An asparagine sits in a loop just past the end of a helix in the signal recognition particle 19 kDa protein from Euryarchaeota. Together with that helix and a second one, both bearing lysines, it formed the site for a nanobody design run. Nothing here was measured in a lab: every structure and every change in binding is a computed prediction.

The target sequence: MKTIIWPVYIDSKKSRKEGRKIPKKEAVSSPSLSDISRAARKLNLSPKTENNKSFPGSWYDNSGRVIVERGEISKREILLKISNMIKGTRS

The starting nanobody: QVQLQESGGGLVQPGGSLRLSCSASGSTSSIYTMGWYRQALGKQRELVANINNNGNTNYIDSVKGRFTISRDNAKNMVYLQMNSLKPEDTAVYFCNAIDLGLRPGSPVKDYWGQGTQVTVSS

Computed backbone of the complex, before any changes:
């Protein structure tokens, strides 16, 4: 089961209106595609990066996205775990 | 609290084989992923292979077809069968376990073994 992860979903510098999907305190500042892909691979999610994609409503941003194979882990839990792992790496 | 113990490293000639083993002990009930990383001299530690509770595996491209990861969930053991070894496989191999915790919001915990040396030299 494939799931798209946009950096804005877990970016603490973005509002929920802008696309953030988890509480700000759970999010991480300016997550890169590399950060997300590394965390996803460690979770055995088979990530694939697409660099030339823009989040709807932010077409000029060209942030890219990571596609993961979610399996049994819920979409929300994946976002929380990836964000948590990126924070742990940056500490 | 999880403790990981690796074994099976050593010196082998190119084309040879080794089997690494890792046992996990302690509070292991929420371990989701176990795997192997390696670190060659002067390089960053890199993922080699991992396996989740459902038996799904992932490998880096350079080891596909040569390495096989397997898991015995009842014994909390993970194995790495390494065939057709090459000098570039020389590294310290570390066992890793990812603990997701018992609740959806729990922090991810990342456990490491002490490492076992694999040397492939003619």
């Amino acid at each position: 089961m494939k799931t798209i992860i946009w950096p804005v979903y877990i970016d603490s510098k973005k509002s929920r209106k802008e696309g953030r999907k988890i509480p700000k305190k759970e999010a991480v500042s300016s997550p890169s595609l590399s950060d997300i892909s590394r965390a996803a691979r460690k979770l055995n999610l088979s990530p694939k990066t697409e660099n030339n994609k823009s989040f709807p409503g932010s077409w000029y941003d060209n942030s890219g996205r990571v596609i993961v194979e979610r399996g049994e882990i819920s979409k929300r839990e994946i976002l929380l775990k990836i964000s948590n792992m990126i924070k742990g790496t940056r500490s | 609290q999880v403790q990981l113990q690796e074994s099976g490293g050593g010196l082998v000639q190119p084309g040879g084989s080794l089997r690494l083993s890792c046992s996990a002990s302690g509070s292991t009930s929420s371990i989701y992923t176990m795997g192997w990383y390696r670190q060659a001299l002067g390089k960053q530690r890199e993922l080699v292979a991992n396996i989740n509770n459902n038996g799904n595996t992932n490998y880096i491209d350079s080891v596909k077809g040569r390495f096989t990861i397997s898991r015995d969930n009842a014994k909390n053991m993970v194995y790495l069968q390494m065939n057709s070894l090459k000098p570039e496989d020389t590294a310290v191999y570390f066992c890793n376990a990812i603990d997701l915790g018992l609740r959806p919001g729990s922090p991810v915990k990342d456990y490491w073994g002490q490492g076992t040396q694999v040397t492939v030299s003619s």

Residues are numbered sequentially along each chain, not by an antibody scheme. At the start, the nanobody's CDR2 met that asparagine, target N44, while CDR3 lay against target K42, K81, N84 and M85. A script chose the mutations, and each mutant was compared with the parent sequence, meaning the best design up to then.

Honestly, the D110Q mutant looked like an improvement in predicted binding. This CDR3 aspartate had formed a salt bridge with target K42, whereas the glutamine only grazed target M85. Elsewhere, binder N52 gained a hydrogen bond to target N44, binder I98 settled against target L43, and a CDR3 backbone bond to target K81 gave way to one with target E77. Those adjustments may have outweighed the salt bridge. D110Q was carried forward.

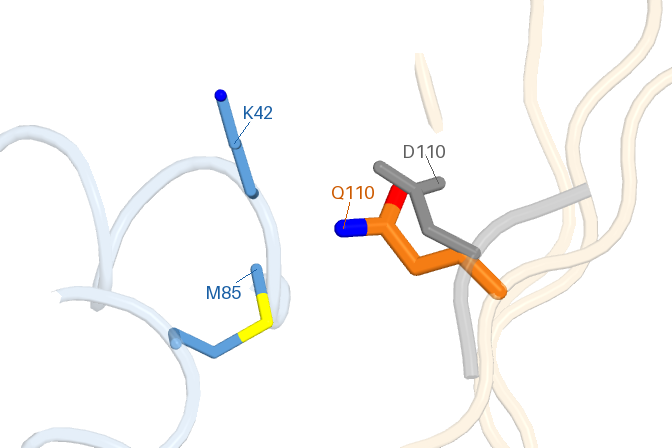
D110Q beside target K42 and M85, with the old side chain in gray, the new one in orange and target residues in blue. Here and below, any dashes link polar atoms that lie close in one sampled model; the text follows the consensus of the predictions, so the two can differ.

With T33V, N58E and L102G introduced, predicted affinity rose sharply. In CDR1, valine rested against target L43 and N44, which threonine had only brushed, a sensible place for a nonpolar group. In CDR2, the longer glutamate reached target S46 and hydrogen-bonded to its side chain and backbone. CDR3 position 102 had no lasting contact either way, though the backbones of neighboring R103 and P104 gained bonds to target K81. The credit could not be divided, and all three mutations were kept.

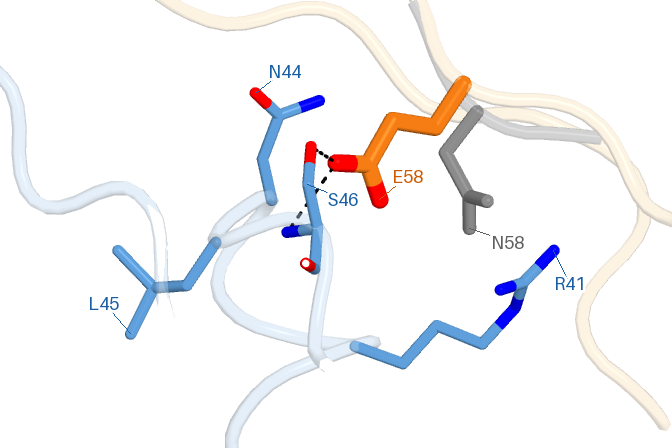
N58E with target R41, N44, L45 and S46.

Introduced into the parent sequence, N54K, N56K, I98V and G105T produced a gain in computed binding. In CDR2, K56 kept its backbone bond to target N44 and reached on to target S46, while K54 just brushed target E72. In CDR3, the smaller V98 eased away from target K42 and L43, and T105 made only glancing contacts. The added link to the target loop may have helped, but no mutation was isolated. This mutant became the parent sequence.

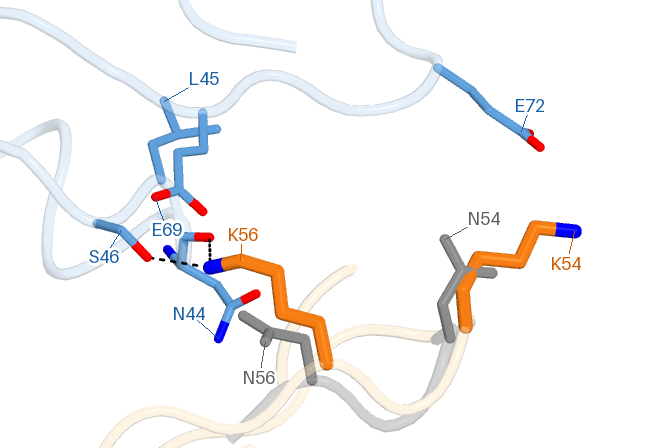
N56K and N54K with target N44, S46, E69 and E72.

The V108D mutant looked like a big step backward in the predictions. This CDR3 valine had nestled against target K81 and M85, its backbone bonded to target N84. Aspartate formed a salt bridge with K81 but gave up the other two residues, and binder P104 and S106 lost their backbone bonds to K81. A charge was apparently a poor substitute for a nonpolar side chain that helped seat the loop. V108 stayed.

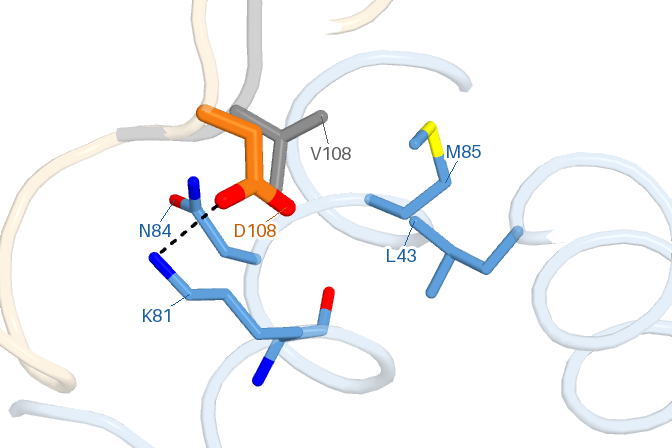
V108D with target K81, N84 and M85.

With E58S introduced, predicted affinity held steady. Serine was too short to keep the glutamate's hydrogen bonds to target S46 and only skimmed that loop. Those bonds therefore seemed dispensable here, perhaps because binder K56 also held S46. With nothing gained, E58 remained.

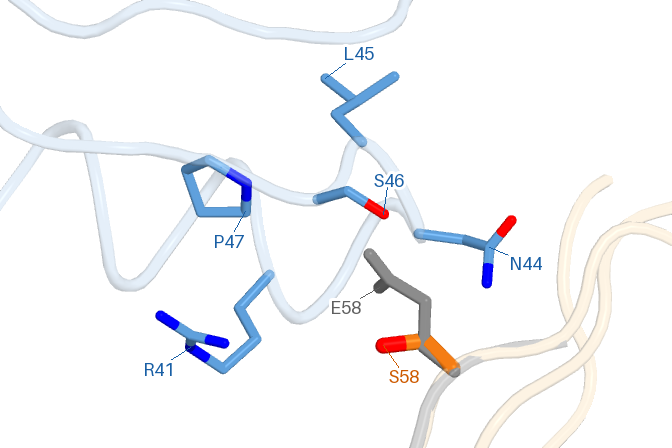
E58S with target R41, N44 and S46.

Together, V33G, K54R and L100R produced a large loss in modelled binding. Both arginines found salt bridges, R54 with target E72 and R100, in CDR3, with target E77. However, glycine gave up the valine's contact with target L43, position 100 no longer leaned on target K81, and binder N52 let go of target N44. The new charge pairs apparently could not make up for the lost fit, and the mutant was dropped.

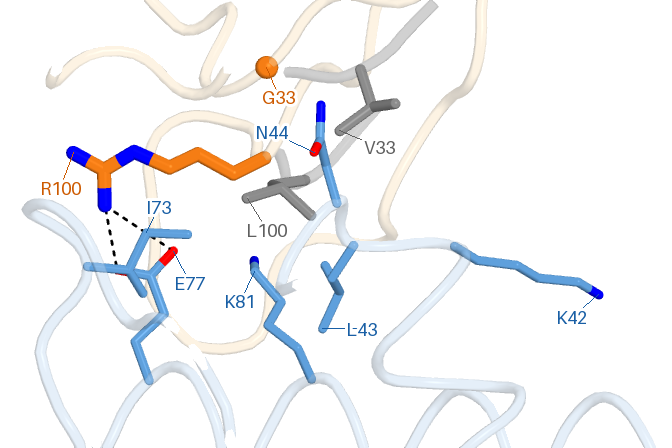
L100R and V33G with target L43, N44, I73, E77 and K81.

Honestly, the Y32R mutant looked like a wash for predicted binding. The CDR1 tyrosine had rested on target I73, and arginine found no stable partner. Since that cost nothing evident, the ring's contact was probably peripheral. The parent sequence kept Y32.

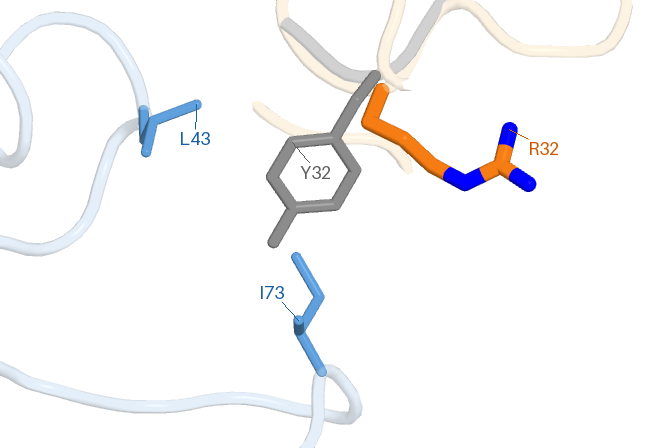
Y32R with target L43 and I73.

With Y32Q, V98H and P104N introduced, computed affinity fell steeply. Glutamine lost target I73, much as arginine had without penalty. Histidine gained a hydrogen bond to the backbone of target K42 and contact with target L43, but binder V33 lost its own contact with L43. Replacing the rigid CDR3 proline weakened the contact with target E77, and positions 100, 103 and 104 all loosened their hold on target K81. A disturbed CDR3 was a plausible cause, and none of the three was kept.

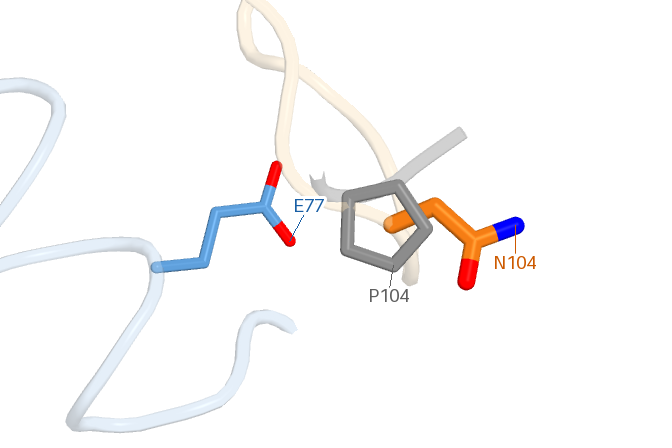
P104N near target E77, with the old binder laid onto the new pose.

Made in the parent sequence, N50H, K54H, K56S and S106Y produced a loss in predicted binding. In CDR2, H50 still touched target N44 but lacked the asparagine's hydrogen bonds to it and to the backbone of target R41. The short S56 lost the bonds to target N44 and S46. H54 did bond to target E72, and Y106 in CDR3 preserved the backbone bond to target K81. The thinner network around N44 was the likeliest explanation, and the mutant was set aside.

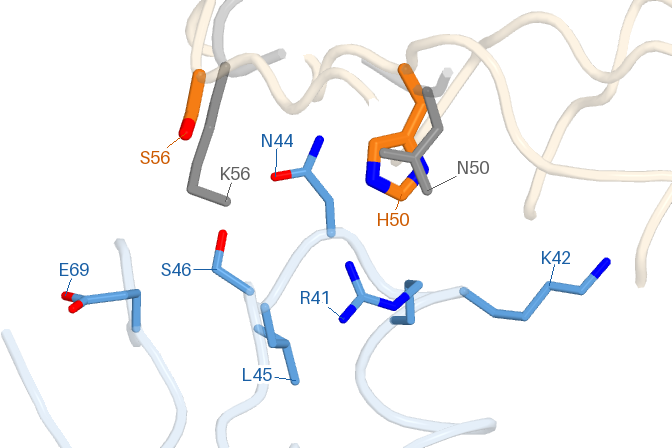
N50H and K56S with target R41, N44 and S46.

The mutant carrying Y32W, N50R, N52E and E58K looked like a major step backward in the models. The whole nanobody shifted. Tryptophan spread across target L45, E72 and I73, and K58 paired with target E69, but E52 left target N44 and ended up near the like charge of target E72. R50 bonded only to N44's backbone, and binder framework residue L47 came off target R41. Replacing both small CDR2 amides with charged groups may have spoiled the fit. The parent sequence stood.

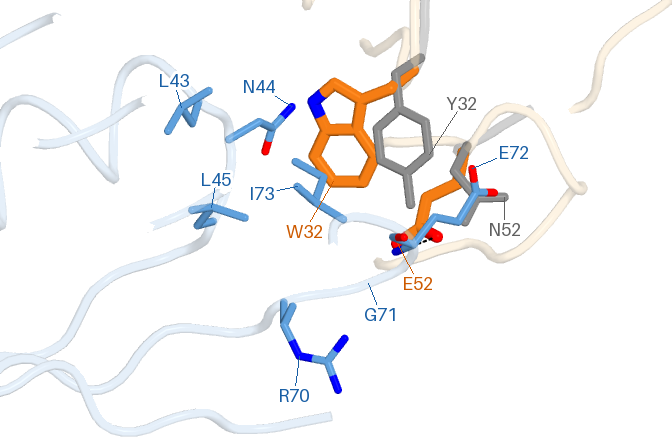
Y32W and N52E with target N44, L45, E72 and I73, the old binder laid onto the new pose.

With E58T, L100E and P104Y introduced, predicted affinity dropped a long way. Threonine lost the bonds to target S46, as serine had done harmlessly, which pointed toward CDR3. There, E100 hardly met target K81 despite its opposite charge, and Y104 had no consistent contact. Binder R103, S106 and V108 also lost contacts with K81. The loop seemed to have peeled off the lysine, and these mutations were discarded.

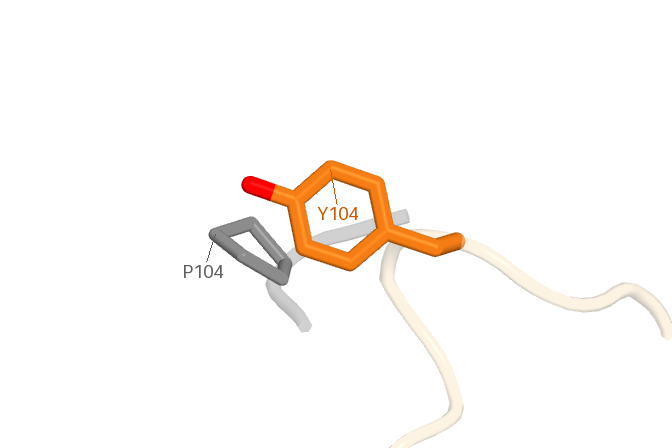
P104Y, with the old binder laid onto the new pose and no target residue close enough to draw.

On its own, T57H produced no net change in computed binding. Threonine and histidine alike only grazed target N44, so this CDR2 side chain probably contributed little. T57 was retained.

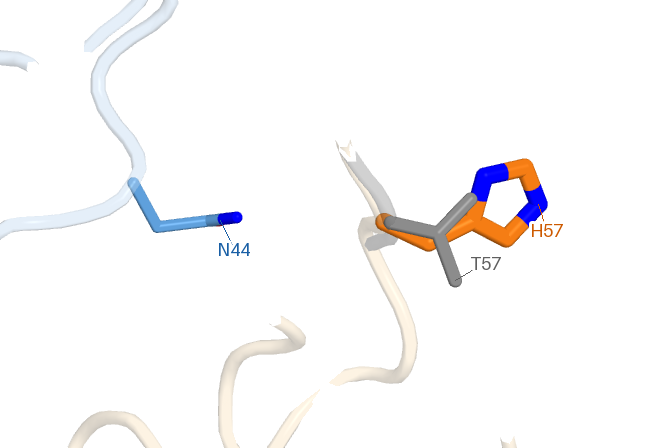
T57H with target N44.

Honestly, the L100S mutant looked like a step backward for predicted binding. Serine kept the backbone hydrogen bond to target K81 but lost the leucine's snug contact with it. A lysine has a long hydrocarbon stem beneath its charge, and this lone mutation suggested that a nonpolar partner for it mattered. L100 stayed.

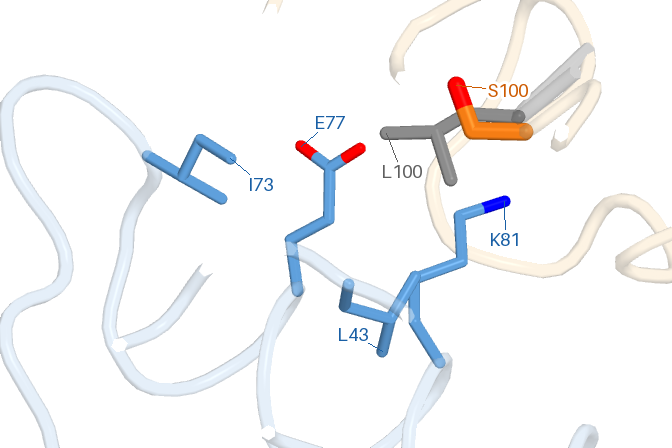
L100S with target L43, I73, E77 and K81.

With V33L, N50K and P107D introduced, modelled affinity fell heavily. Leucine touched the same target residues as valine, and D107 in CDR3 added a hydrogen bond to target N84. K50 still bonded to the backbone of target R41 but no longer to target N44. Binder N52 lost N44 too, and binder L47 lost R41. Larger side chains may have crowded the asparagine's niche, and the mutant was not kept.

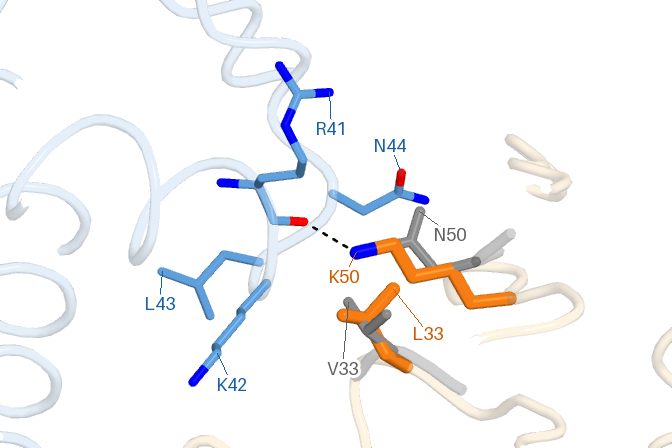
N50K and V33L with target R41, K42, L43 and N44.

Introduced into the parent sequence, V33Q, N52Y, E58P and L100D produced a severe loss in predicted binding. The nanobody could not be placed reliably, so there were no new contacts to interpret. The mutations had replaced three residues around target N44 and the leucine beside target K81, possibly weakening both patches at once. None was carried forward.

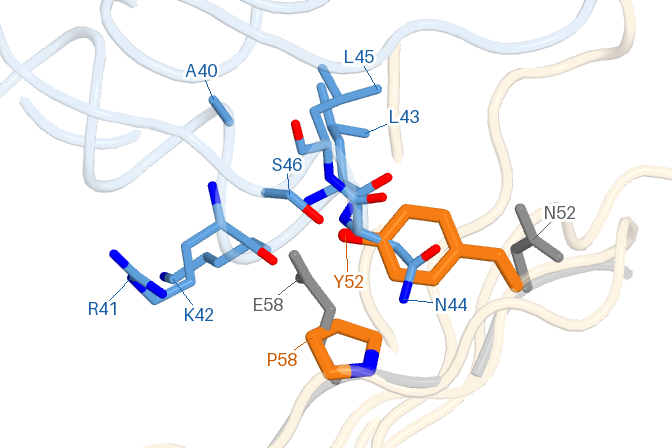
N52Y and E58P near target R41, N44 and S46, with the mutant laid onto the earlier design's pose.

The Y32G, N50W and L100M mutant looked like a long step backward computationally. Its position on the target was also uncertain, so contacts could not explain the result. A bulky tryptophan in place of the small amide that bonded to target R41 and N44 was one suspect. The parent sequence was unchanged.

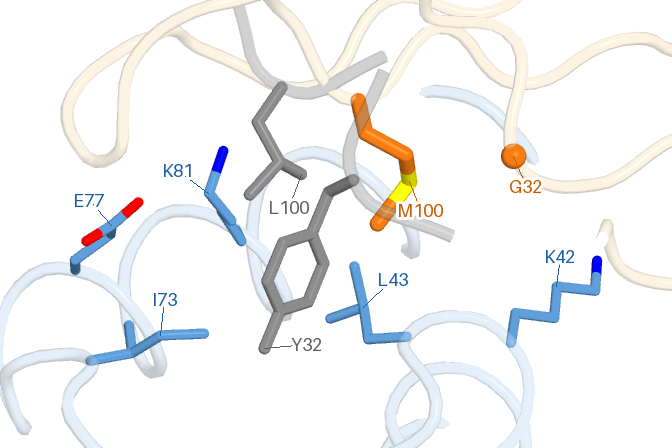
L100M and Y32G with target K42, L43, I73, E77 and K81.

With T105V introduced, predicted affinity stayed level. Valine has nearly the shape of threonine and made the same faint contacts with target E26, L80 and K81. The hydroxyl appeared to do little, and T105 was left in place.

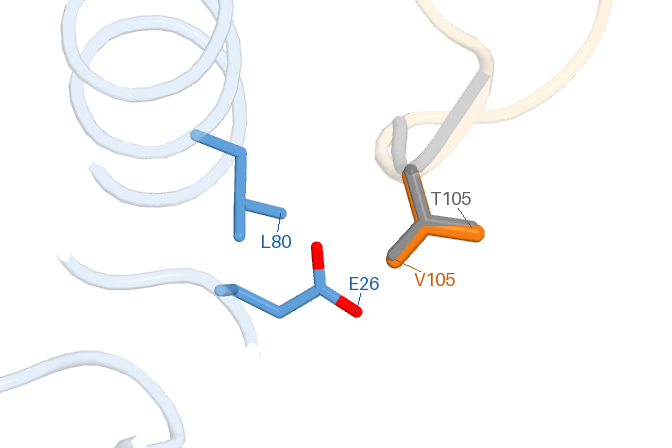
T105V with target E26 and L80.

Combined, N52H, L100A and S106Q produced a large loss in computed binding. No trustworthy arrangement of the complex emerged. Alanine shortened the leucine that had covered target K81, and histidine replaced a hydrogen-bonding partner of target N44, but blame could not be assigned. The mutant was dropped.

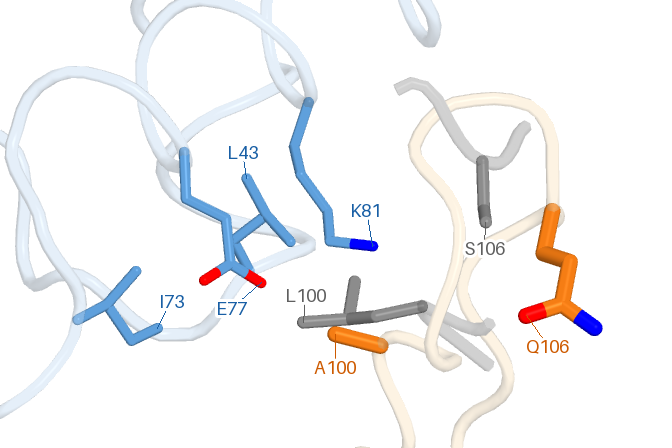
L100A and S106Q with target L43, I73, E77 and K81.

Honestly, the T57N mutant looked like a wash in the predictions. Like histidine before it, asparagine made only the same passing contact with target N44 as threonine did. T57 stayed again.

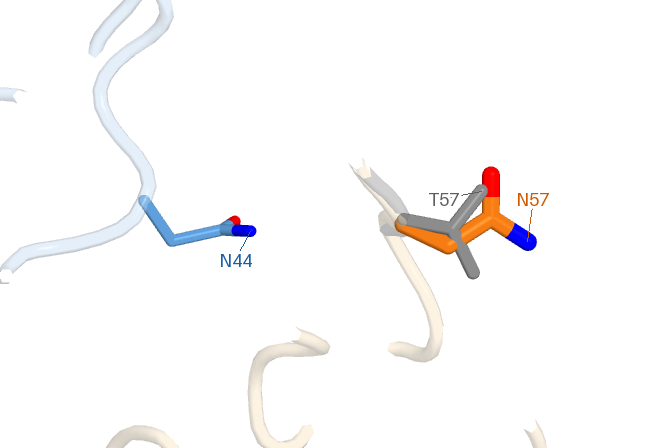
T57N with target N44.

The best design overall was the parent sequence established by the third mutant, carrying T33V, N54K, N56K, N58E, I98V, L102G, G105T and D110Q. It was predicted to bind far better than the starting nanobody, with a confidently modelled interface.

The final sequence: QVQLQESGGGLVQPGGSLRLSCSASGSTSSIYVMGWYRQALGKQRELVANINNKGKTEYIDSVKGRFTISRDNAKNMVYLQMNSLKPEDTAVYFCNAVDLGGRPTSPVKQYWGQGTQVTVSS

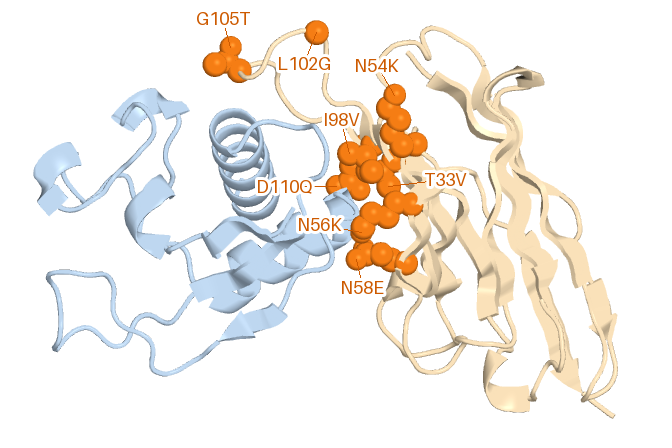
The final complex, with the target in pale blue, the binder in pale orange and side chains that differ from the start as orange spheres.

The predictions favored a binder that held two patches of this target. At target K81, they favored nonpolar side chains at binder positions 100 and 108, here leucine and valine, with the valine also covering target M85. Single mutations supported both choices. The CDR3 backbone at 100, 103, 104 and 106 supplied hydrogen bonds to K81, and proline at 104 may have helped keep that shape.

At target N44, the predictions favored small hydrogen-bonding amides at binder positions 50 and 52, a compact nonpolar valine at 33 against target L43, and lysine at 56 reaching target S46. That evidence was less direct, because these positions only changed in combination with others. Binder positions 32, 57, 58 and 105 each tolerated the single mutations tried there.

The predictions argued against polar replacements at binder positions 100 and 108 and, more tentatively, against bulky or charged groups at 50 and 52. They also argued against chasing salt bridges at the expense of fit: several mutants gained one and fared much worse, while glutamine at binder position 110 gave one up and was predicted to bind better.